The binder covers a mostly helical surface and an adjoining loop on its target, a phosphopantetheine attachment site domain from Thermomonosporaceae. The surface mixes hydrophobic side chains with polar and charged ones, many of them acidic.

Target sequence: MTRSETISHDELQSWLLDRIAFYLDRPAENIDPAVELARYGVDSVYAISIISDIEDHLQVEVDVAEARRRETVTDLTDYLLDLVA

Starting binder, a 119-residue nanobody: EVQLVESGGGLVQPGGSLRLSCAASGFTSGLRRMSWVRQAPGKGLEWVATITLRRGNTDYVDSVKGRFTISRDNAKKSLYLQMNSLRAEDTAVYYCAKIHSGRPGEISRGQGTLVTVSS

In silico complex, binder last:
């Protein structure tokens, strides 16, 4: 049984916002999924932690270079949905 | 619980090379990604390189691209960092690390191995 089998874009995006918000120590509602993630300033170790969170959550290996090319939470969500489809 | 032991650090001159090793033991099932992180004197932890254990996909911080190579040997449960063209700014304690999910900032690492690059 996997947690990723039926996840919707809204569910995954909300989950991802919660993870990023936790690492940034701010409320998830303060992170705009359409704004470039670079503006929020994610620590390099924390970026790998977020990748690891995604890998455990979706049960896949995530290519860090491809994930880093996604500028926004929305773009990253789209990429991750394609990866698990 | 995974146990990690780093080795291979030392004193080298600028332009020199070192190969770091990491032996993993204990509970290693479920490891998907391993990393090298480093801590320069008086600084915070910096991620250096990462590798996925199944596919071998790698990534590096920009400052070490072309100079460092991460690799693994799954049969020996070992992780390596080949460091070439070393510079003074590479001086740090290097840690082999599992950067955990589920608890932000949680890292399993060993005691580290010191690399000093000095003329």
């Amino acid at each position: 049984m996997t947690r990723s089998e039926t996840i919707s874009h809204d569910e995954l995006q909300s989950w991802l916002l919660d993870r990023i918000a936790f690492y940034l120590d701010r409320p998830a509602e303060n992170i705009d999924p359409a704004v470039e993630l670079a503006r929020y300033g994610v620590d390099s170790v924390y970026a790998i932690s977020i990748i690891s969170d995604i890998e455990d959550h979706l049960q896949v290996e995530v290519d860090v270079a491809e994930a880093r090319r996604r500028e926004t939470v929305t773009d990253l969500t789209d990429y991750l949905l394609d990866l698990v489809a | 619980e995974v146990q990690l032991v780093e080795s291979g650090g030392g004193l080298v001159q600028p332009g020199g090379s070192l190969r770091l090793s990491c032996a993993a033991s204990g509970f290693t099932s479920g490891l998907r990604r391993m990393s090298w992180v480093r801590q320069a004197p008086g600084k915070g932890l910096e991620w250096v390189a990462t590798i996925t254990l199944r596919r071998g996909n790698t990534d590096y911080v920009d400052s070490v691209k072309g100079r460092f190579t991460i690799s693994r040997d799954n049969a020996k449960k070992s992780l390596y960092l080949q460091m070439n063209s070393l510079r003074a700014e590479d001086t740090a304690v290097y840690y082999c690390a599992k950067i955990h999910s589920g608890r932000p900032g949680e890292i399993s690492r060993g005691q580290g191995t010191l690399v000093t690059v000095s003329s």

All structures and binding effects here are inferred by computation, and none is measured. Numbering runs sequentially along each chain, without an antibody scheme. Target residues are marked "target", and all others are the binder's. Each mutant is made from, and compared with, the best design so far, called the incumbent.

## Mutant 1: N57->R

N57 in CDR2 has no stable contact with the target. Placed in the starting design, N57->R leaves predicted binding about where it was. The arginine reaches target E61 and forms a salt bridge with target D63, but the cost of desolvating and ordering a long side chain may cancel the benefit. N57 stays.

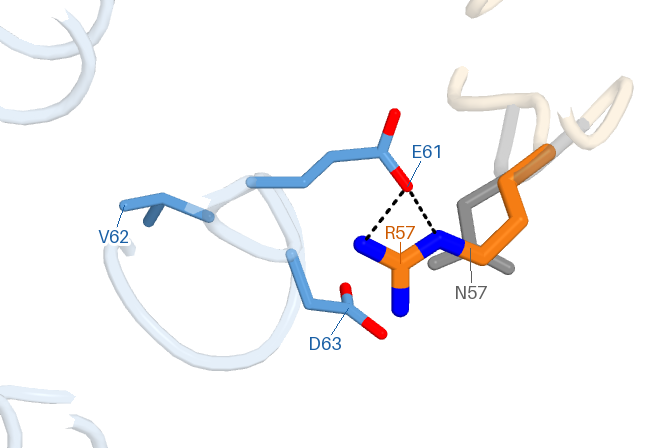
N57->R beside target E61, V62 and D63, with the old side chain gray, the new one orange and target residues blue. These views use one predicted model apiece and draw its polar contacts as dashes; some don't hold up in repeat predictions, and the text doesn't count them.

## Mutant 2: R33->Y, P104->W, G105->H

R33 in CDR1 forms a salt bridge with target E55 and a hydrogen bond to the backbone of target V62. In CDR3, P104 rests against target F22 and Y23, and G105 grazes target Y46. Predicted binding after these mutations deteriorates sharply. No reliable pose emerges, so lost charge pairing and added bulk are only possible causes. None of the mutations is kept.

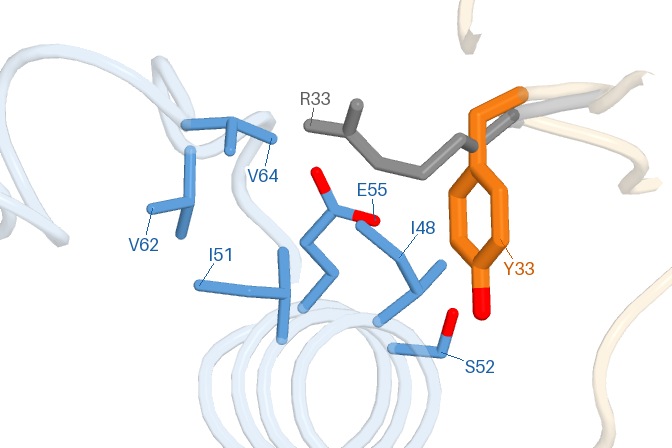
R33->Y, laid onto the earlier design's pose, near target I48, S52, E55 and V62.

## Mutant 3: M34->L

M34 in CDR1 makes no persistent target contact. M34->L is predicted to be binding-neutral. Leucine also stays out of the interface, so the target probably meets much the same surface. The starting design remains the incumbent.

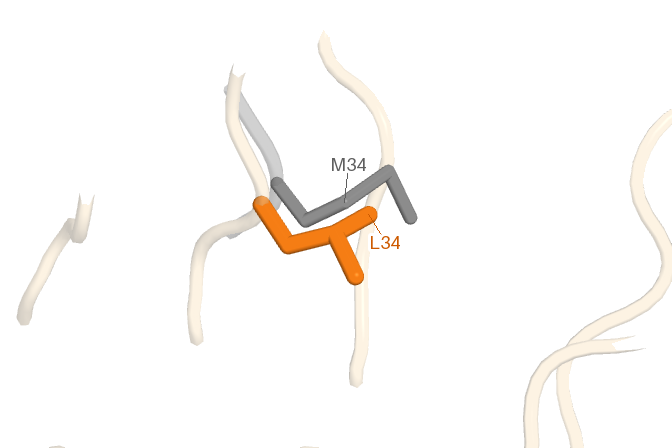
M34->L, with no target residue close enough to be drawn.

## Mutant 4: N57->D, D59->E, R103->N

D59 in CDR2 lies against target V64, while N57 and the CDR3 residue R103 have no steady partners. Together, these mutations are expected to strengthen the complex greatly.

E59 contacts target V64 and A65 and forms a salt bridge with target R68. That arginine also gains a hydrogen bond from the Y60 backbone and a salt bridge with D62. D57 sits against the like-charged target D63, and N103 brushes target Y23 and S49. Glutamate's extra methylene plausibly brings its charge within reach of target R68, though this mutant does not isolate that effect. All three mutations enter the incumbent.

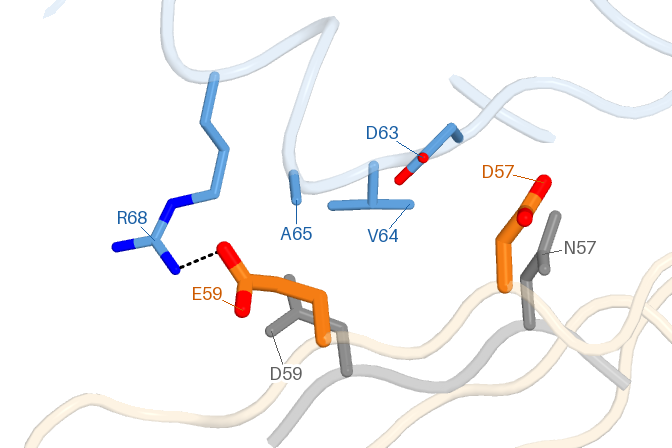
D59->E and N57->D with target D63, V64, A65 and R68.

## Mutant 5: R32->V, D57->L, S101->G

R32 in CDR1 forms a salt bridge with target D56 and a hydrogen bond to target Q59. D57 touches target D63. S101 in CDR3 lies against target S52 and D53 and hydrogen-bonds to target D56. Placed in the incumbent, these mutations shift predicted binding unfavorably.

V32 meets target E55 and E61, L57 stays against target D63, and the backbones of G101 and H100 bond to target Y23 and S49, respectively. The polar links of R32 disappear, as do the W47 backbone bond to target S44 and some packing at target V64 and A65. These losses may outweigh the gains, but no single mutation can be blamed. The incumbent stands.

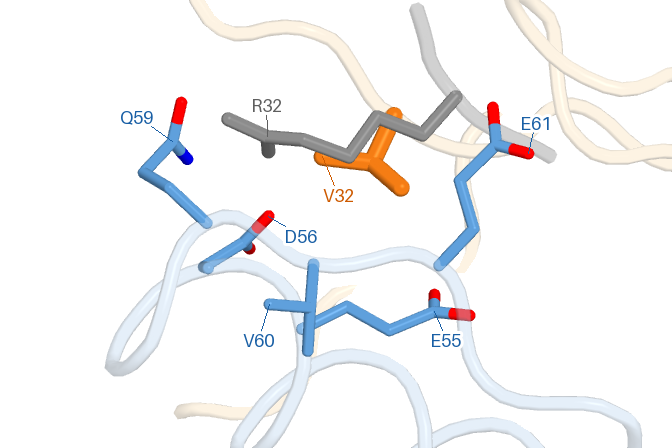
R32->V with target E55, D56, Q59 and E61.

## Mutant 6: N103->Y

N103 only brushes target Y23 and S49. Predicted binding after N103->Y remains comparable. Tyrosine skims the same residues and target F22, apparently burying too little of its ring to matter. N103 stays.

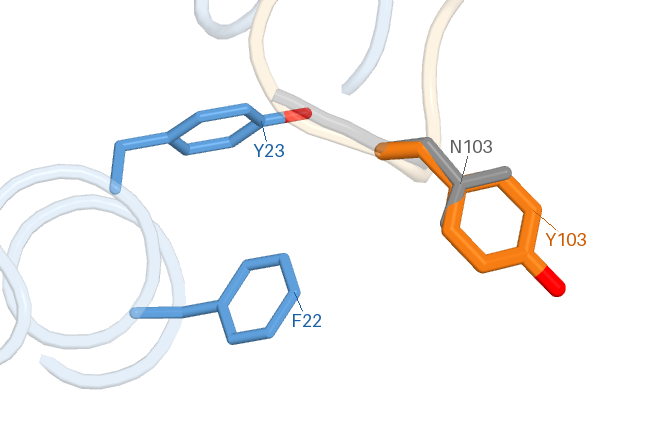
N103->Y near target F22 and Y23.

## Mutant 7: R33->H

R33 pairs with target E55 and bonds to the backbone of target V62. R33->H is a predicted gain for binding. Histidine hydrogen-bonds to target S52 and E55. Elsewhere, framework residue W47 gains contact with target R68, and the G102 backbone bonds to target R19. The compact ring may let the surfaces settle together while still giving target E55 a polar partner. H33 joins the incumbent.

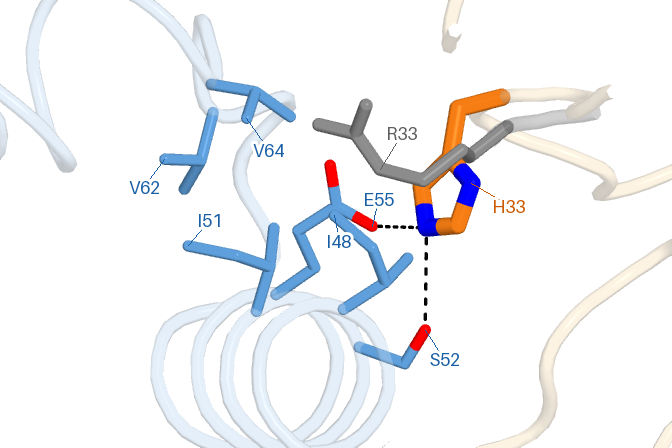
R33->H among target I48, S52, E55 and V62.

## Mutant 8: S101->L

S101 sits against target S52 and D53, with a hydrogen bond to target D56. S101->L is expected to weaken the complex severely. The mutant has no dependable pose, but leucine lacks the hydroxyl and is probably too bulky for this close, polar spot. It is dropped.

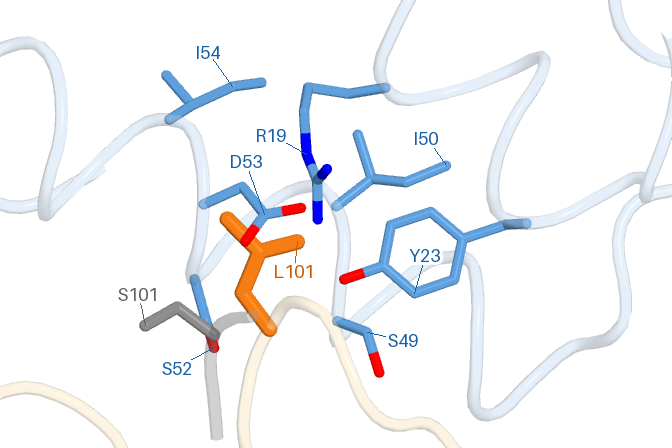
S101->L, laid onto the earlier design's pose, near target Y23, S49, S52 and D53.

## Mutant 9: T50->S

T50 in CDR2 rests on target V64. In the incumbent, T50->S leaves modelled binding essentially unchanged. Serine only grazes target I48 and V64, while H33 gains packing against target I48 and S52 and the L53 backbone bonds to target E61. These adjustments may offset the missing methyl group. T50 stays.

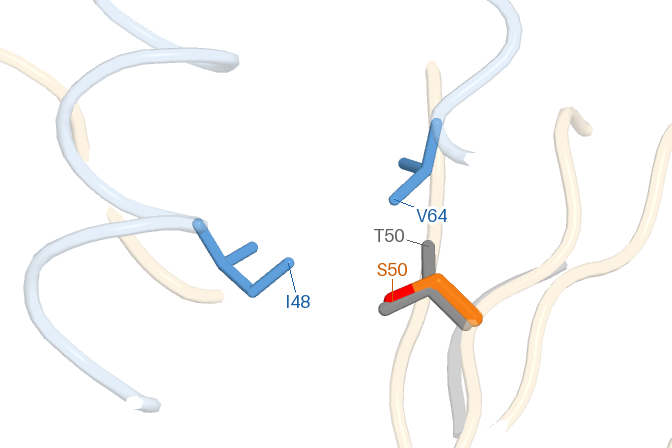
T50->S with target I48 and V64.

## Mutant 10: S101->G

S101 still contacts target S52 and D53 and bonds to target D56. Predicted binding after S101->G alone improves. Glycine lightly touches target Y23, S49, S52 and D53, while the H100 backbone gains a bond to target S49 and I107 meets target V45.

Removing the side chain probably lets CDR3 seat more closely, which also fits the leucine result. The setback in mutant 5 therefore likely came from its other mutations, although that background carried R33. G101 is carried forward.

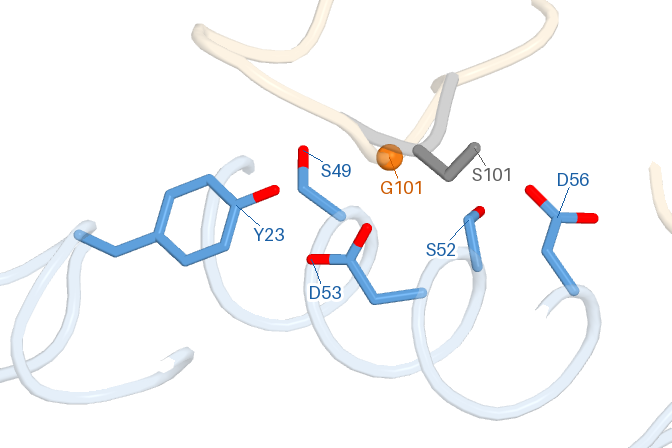
S101->G with target Y23, S49, S52, D53 and D56.

## Mutant 11: R55->E

R55 in CDR2 engages target E61 through a salt bridge, packing and hydrogen bonds involving both backbones. R55->E is a large predicted loss for binding. No trustworthy pose remains. A likely cause is that the charge reversal turns attraction to the target's acidic loop into repulsion. R55 stays.

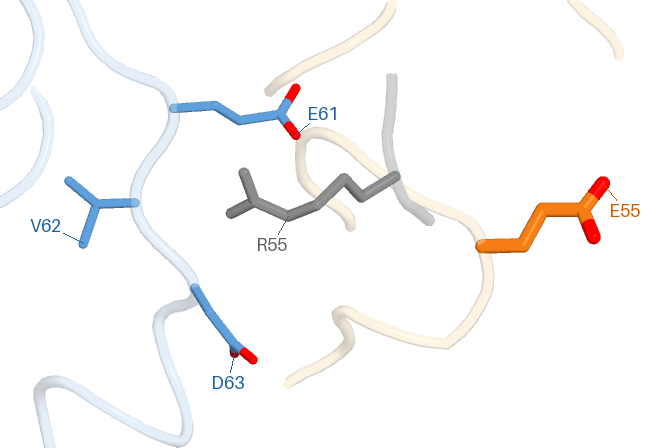
R55->E, laid onto the earlier design's pose, beside target E61, V62 and D63.

## Mutant 12: T52->S

T52 in CDR2 leans on target E61. T52->S is expected to leave the complex about as stable as before. The serine hydrogen-bonds to target E61, R54 gains a salt bridge there, and H33 bonds to the backbone of target V62. In exchange, R32 loses its bond to target Q59, H33 its bond to target S52, and T50 its contact with target V64. The trade appears even, and T52 stays.

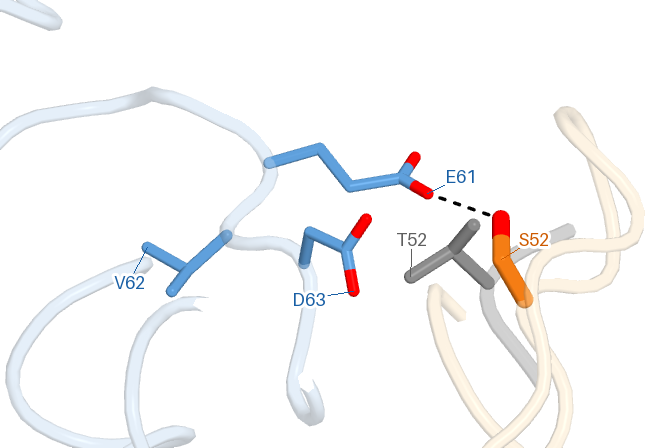
T52->S beside target E61, V62 and D63.

## Mutant 13: L53->Q

L53 in CDR2 makes only glancing contact with target E61. Placed in the incumbent, L53->Q shifts predicted binding very unfavorably. Q53 makes a backbone hydrogen bond to target E61, but R32 loses contact with that residue and H33 loses its bond to target E55. Leucine may help position the neighboring CDR1 despite contributing little directly. It is retained.

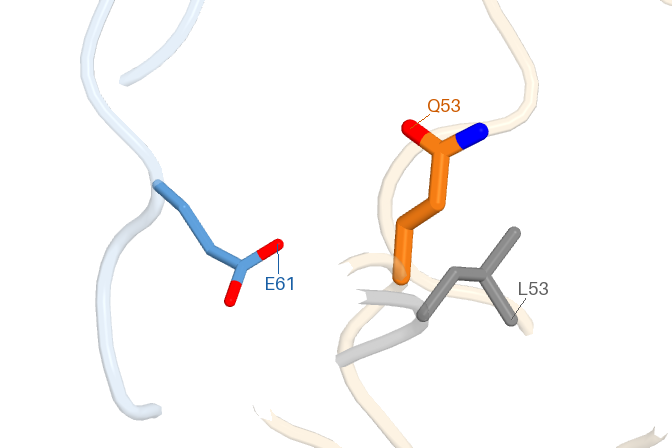
L53->Q near target E61.

## Mutant 14: N103->R

N103 now skims target R19 and F22. Computed binding after N103->R, a return to the starting residue, remains comparable. Arginine just reaches target F22 and Y23. This suggests that the gain in mutant 4 came mainly from its CDR2 mutations. The incumbent keeps N103.

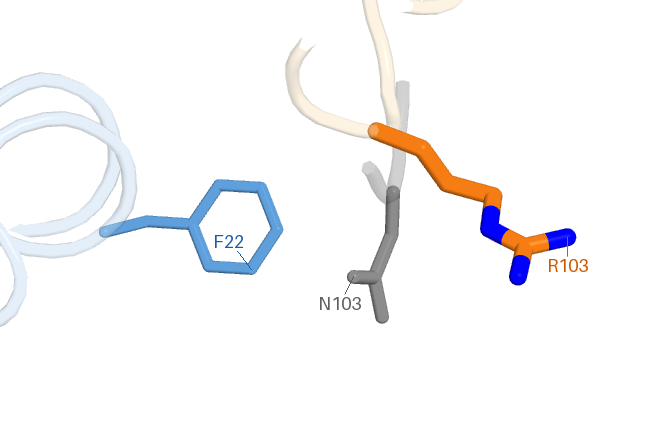
N103->R near target F22.

## Mutant 15: E59->P

E59 lies along target V64, A65 and R68, forming a salt bridge with the last. E59->P is a major loss for predicted binding. Proline keeps contact with target V64 and A65, but the salt bridge and the Y60 backbone bond to target R68 vanish. R32 also parts from target E61, and T50 from target V64. Both the missing charge and proline's backbone constraints may contribute. E59 stays.

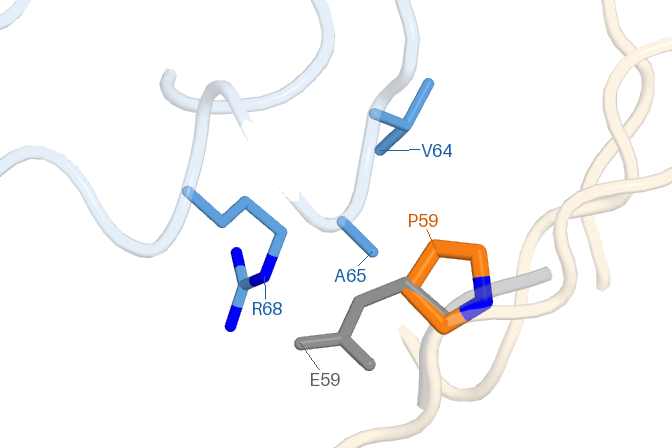
E59->P with target V64, A65 and R68.

## Mutant 16: D57->H

D57 touches target D63, and its charge lies close to both that residue and target E61. D57->H is expected to weaken the complex greatly, and the mutant cannot be placed with confidence. The contacts do not explain this, since removing an acid from among other acids would ordinarily relieve repulsion. D57 stays.

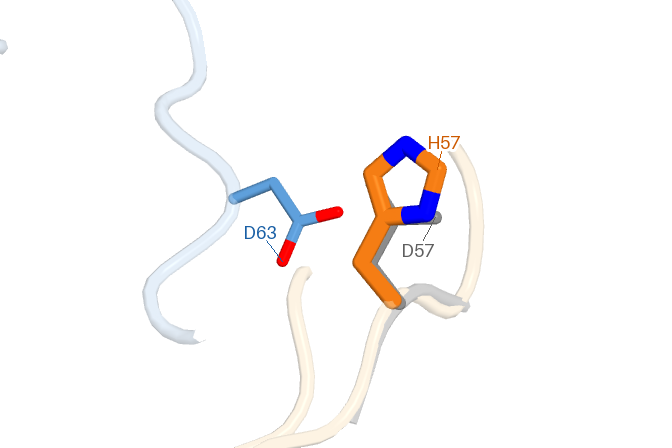
D57->H, laid onto the earlier design's pose, near target D63.

## Mutant 17: H33->K, I99->K, G105->L

H33 bonds to target S52 and E55. I99 in CDR3 nestles against target V45, I48 and S49, with a backbone bond to target S52, and G105 brushes target Y23. In the incumbent, these mutations shift predicted binding sharply for the worse. No reliable pose results. Placing lysine's charge on the hydrophobic patch beneath I99 is a plausible cause, but the effects cannot be separated. All three are discarded.

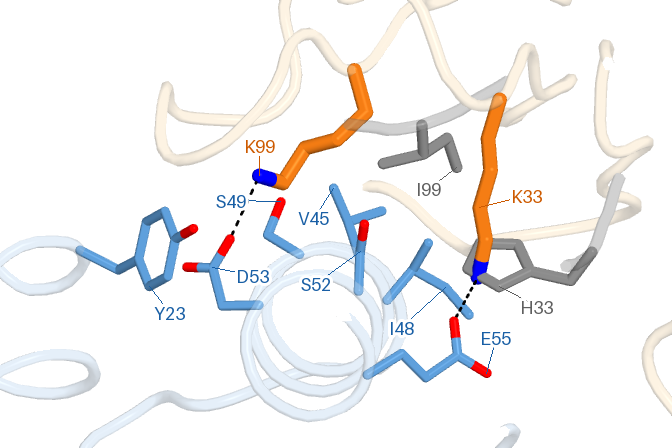
I99->K and H33->K with target V45, I48, S49, S52 and E55.

## Mutant 18: R55->F

R55 holds target E61 by charge pairing, hydrogen bonds and packing. Predicted binding after R55->F deteriorates. Phenylalanine keeps the packing and its own backbone bond, but loses the salt bridge and the bond to the target backbone. R32 also loses contact with target E61. Since glutamate fares worse still, positive charge probably matters here. R55 is retained.

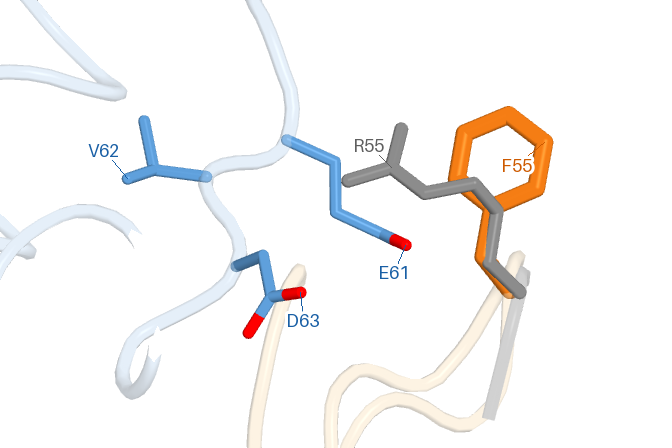
R55->F beside target E61, V62 and D63.

## Mutant 19: N103->M

N103 has marginal contact with target R19 and F22. N103->M is computed to be binding-neutral. Methionine only grazes target F22 and Y23 and, like the other residues tried here, seems too peripheral to matter. The incumbent is unchanged.

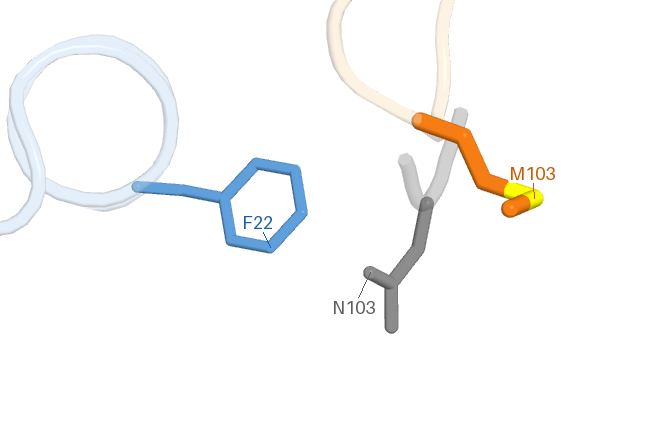
N103->M near target F22.

## Final design

The best design is mutant 10, which carries R33->H, N57->D, D59->E, S101->G and R103->N. It is predicted to bind far better than the start, and its interface is modelled with confidence.

Final sequence: EVQLVESGGGLVQPGGSLRLSCAASGFTSGLRHMSWVRQAPGKGLEWVATITLRRGDTEYVDSVKGRFTISRDNAKKSLYLQMNSLRAEDTAVYYCAKIHGGNPGEISRGQGTLVTVSS

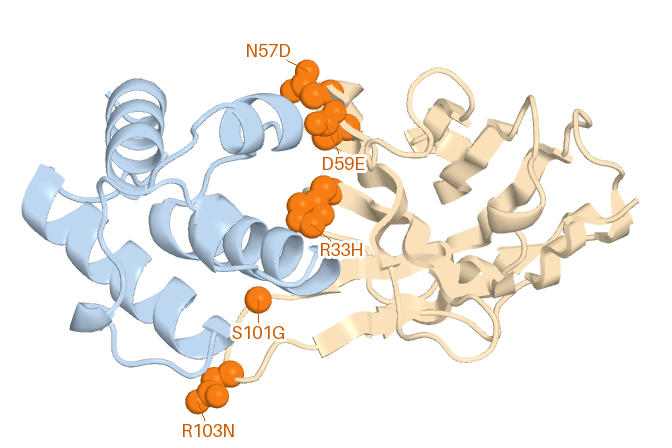
The whole final complex, with the target pale blue, the binder pale orange and side chains that differ from the start as orange spheres.

## What this target wants

The predictions favor charge matched locally: arginine at 55 for target E61, arginine at 32 for target D56 (changed only in combination), and glutamate at 59 for target R68. W47, I99 and I107 supply hydrophobic cover around target V45 and I48, although none is tested alone. Along the same target helix, compact residues do best, with histidine at 33 bonding to target S52 and E55, and glycine at 101 apparently letting the CDR3 backbone approach.

Position 103 tolerates varied side chains, and conservative changes at 34, 50 and 52 make little predicted difference. The predictions argue against bulk at 101, loss or reversal of charge at 55, and proline at 59. They also favor leucine over glutamine at 53 and aspartate over histidine at 57, even though the direct contacts make L53 and D57 look easy to replace.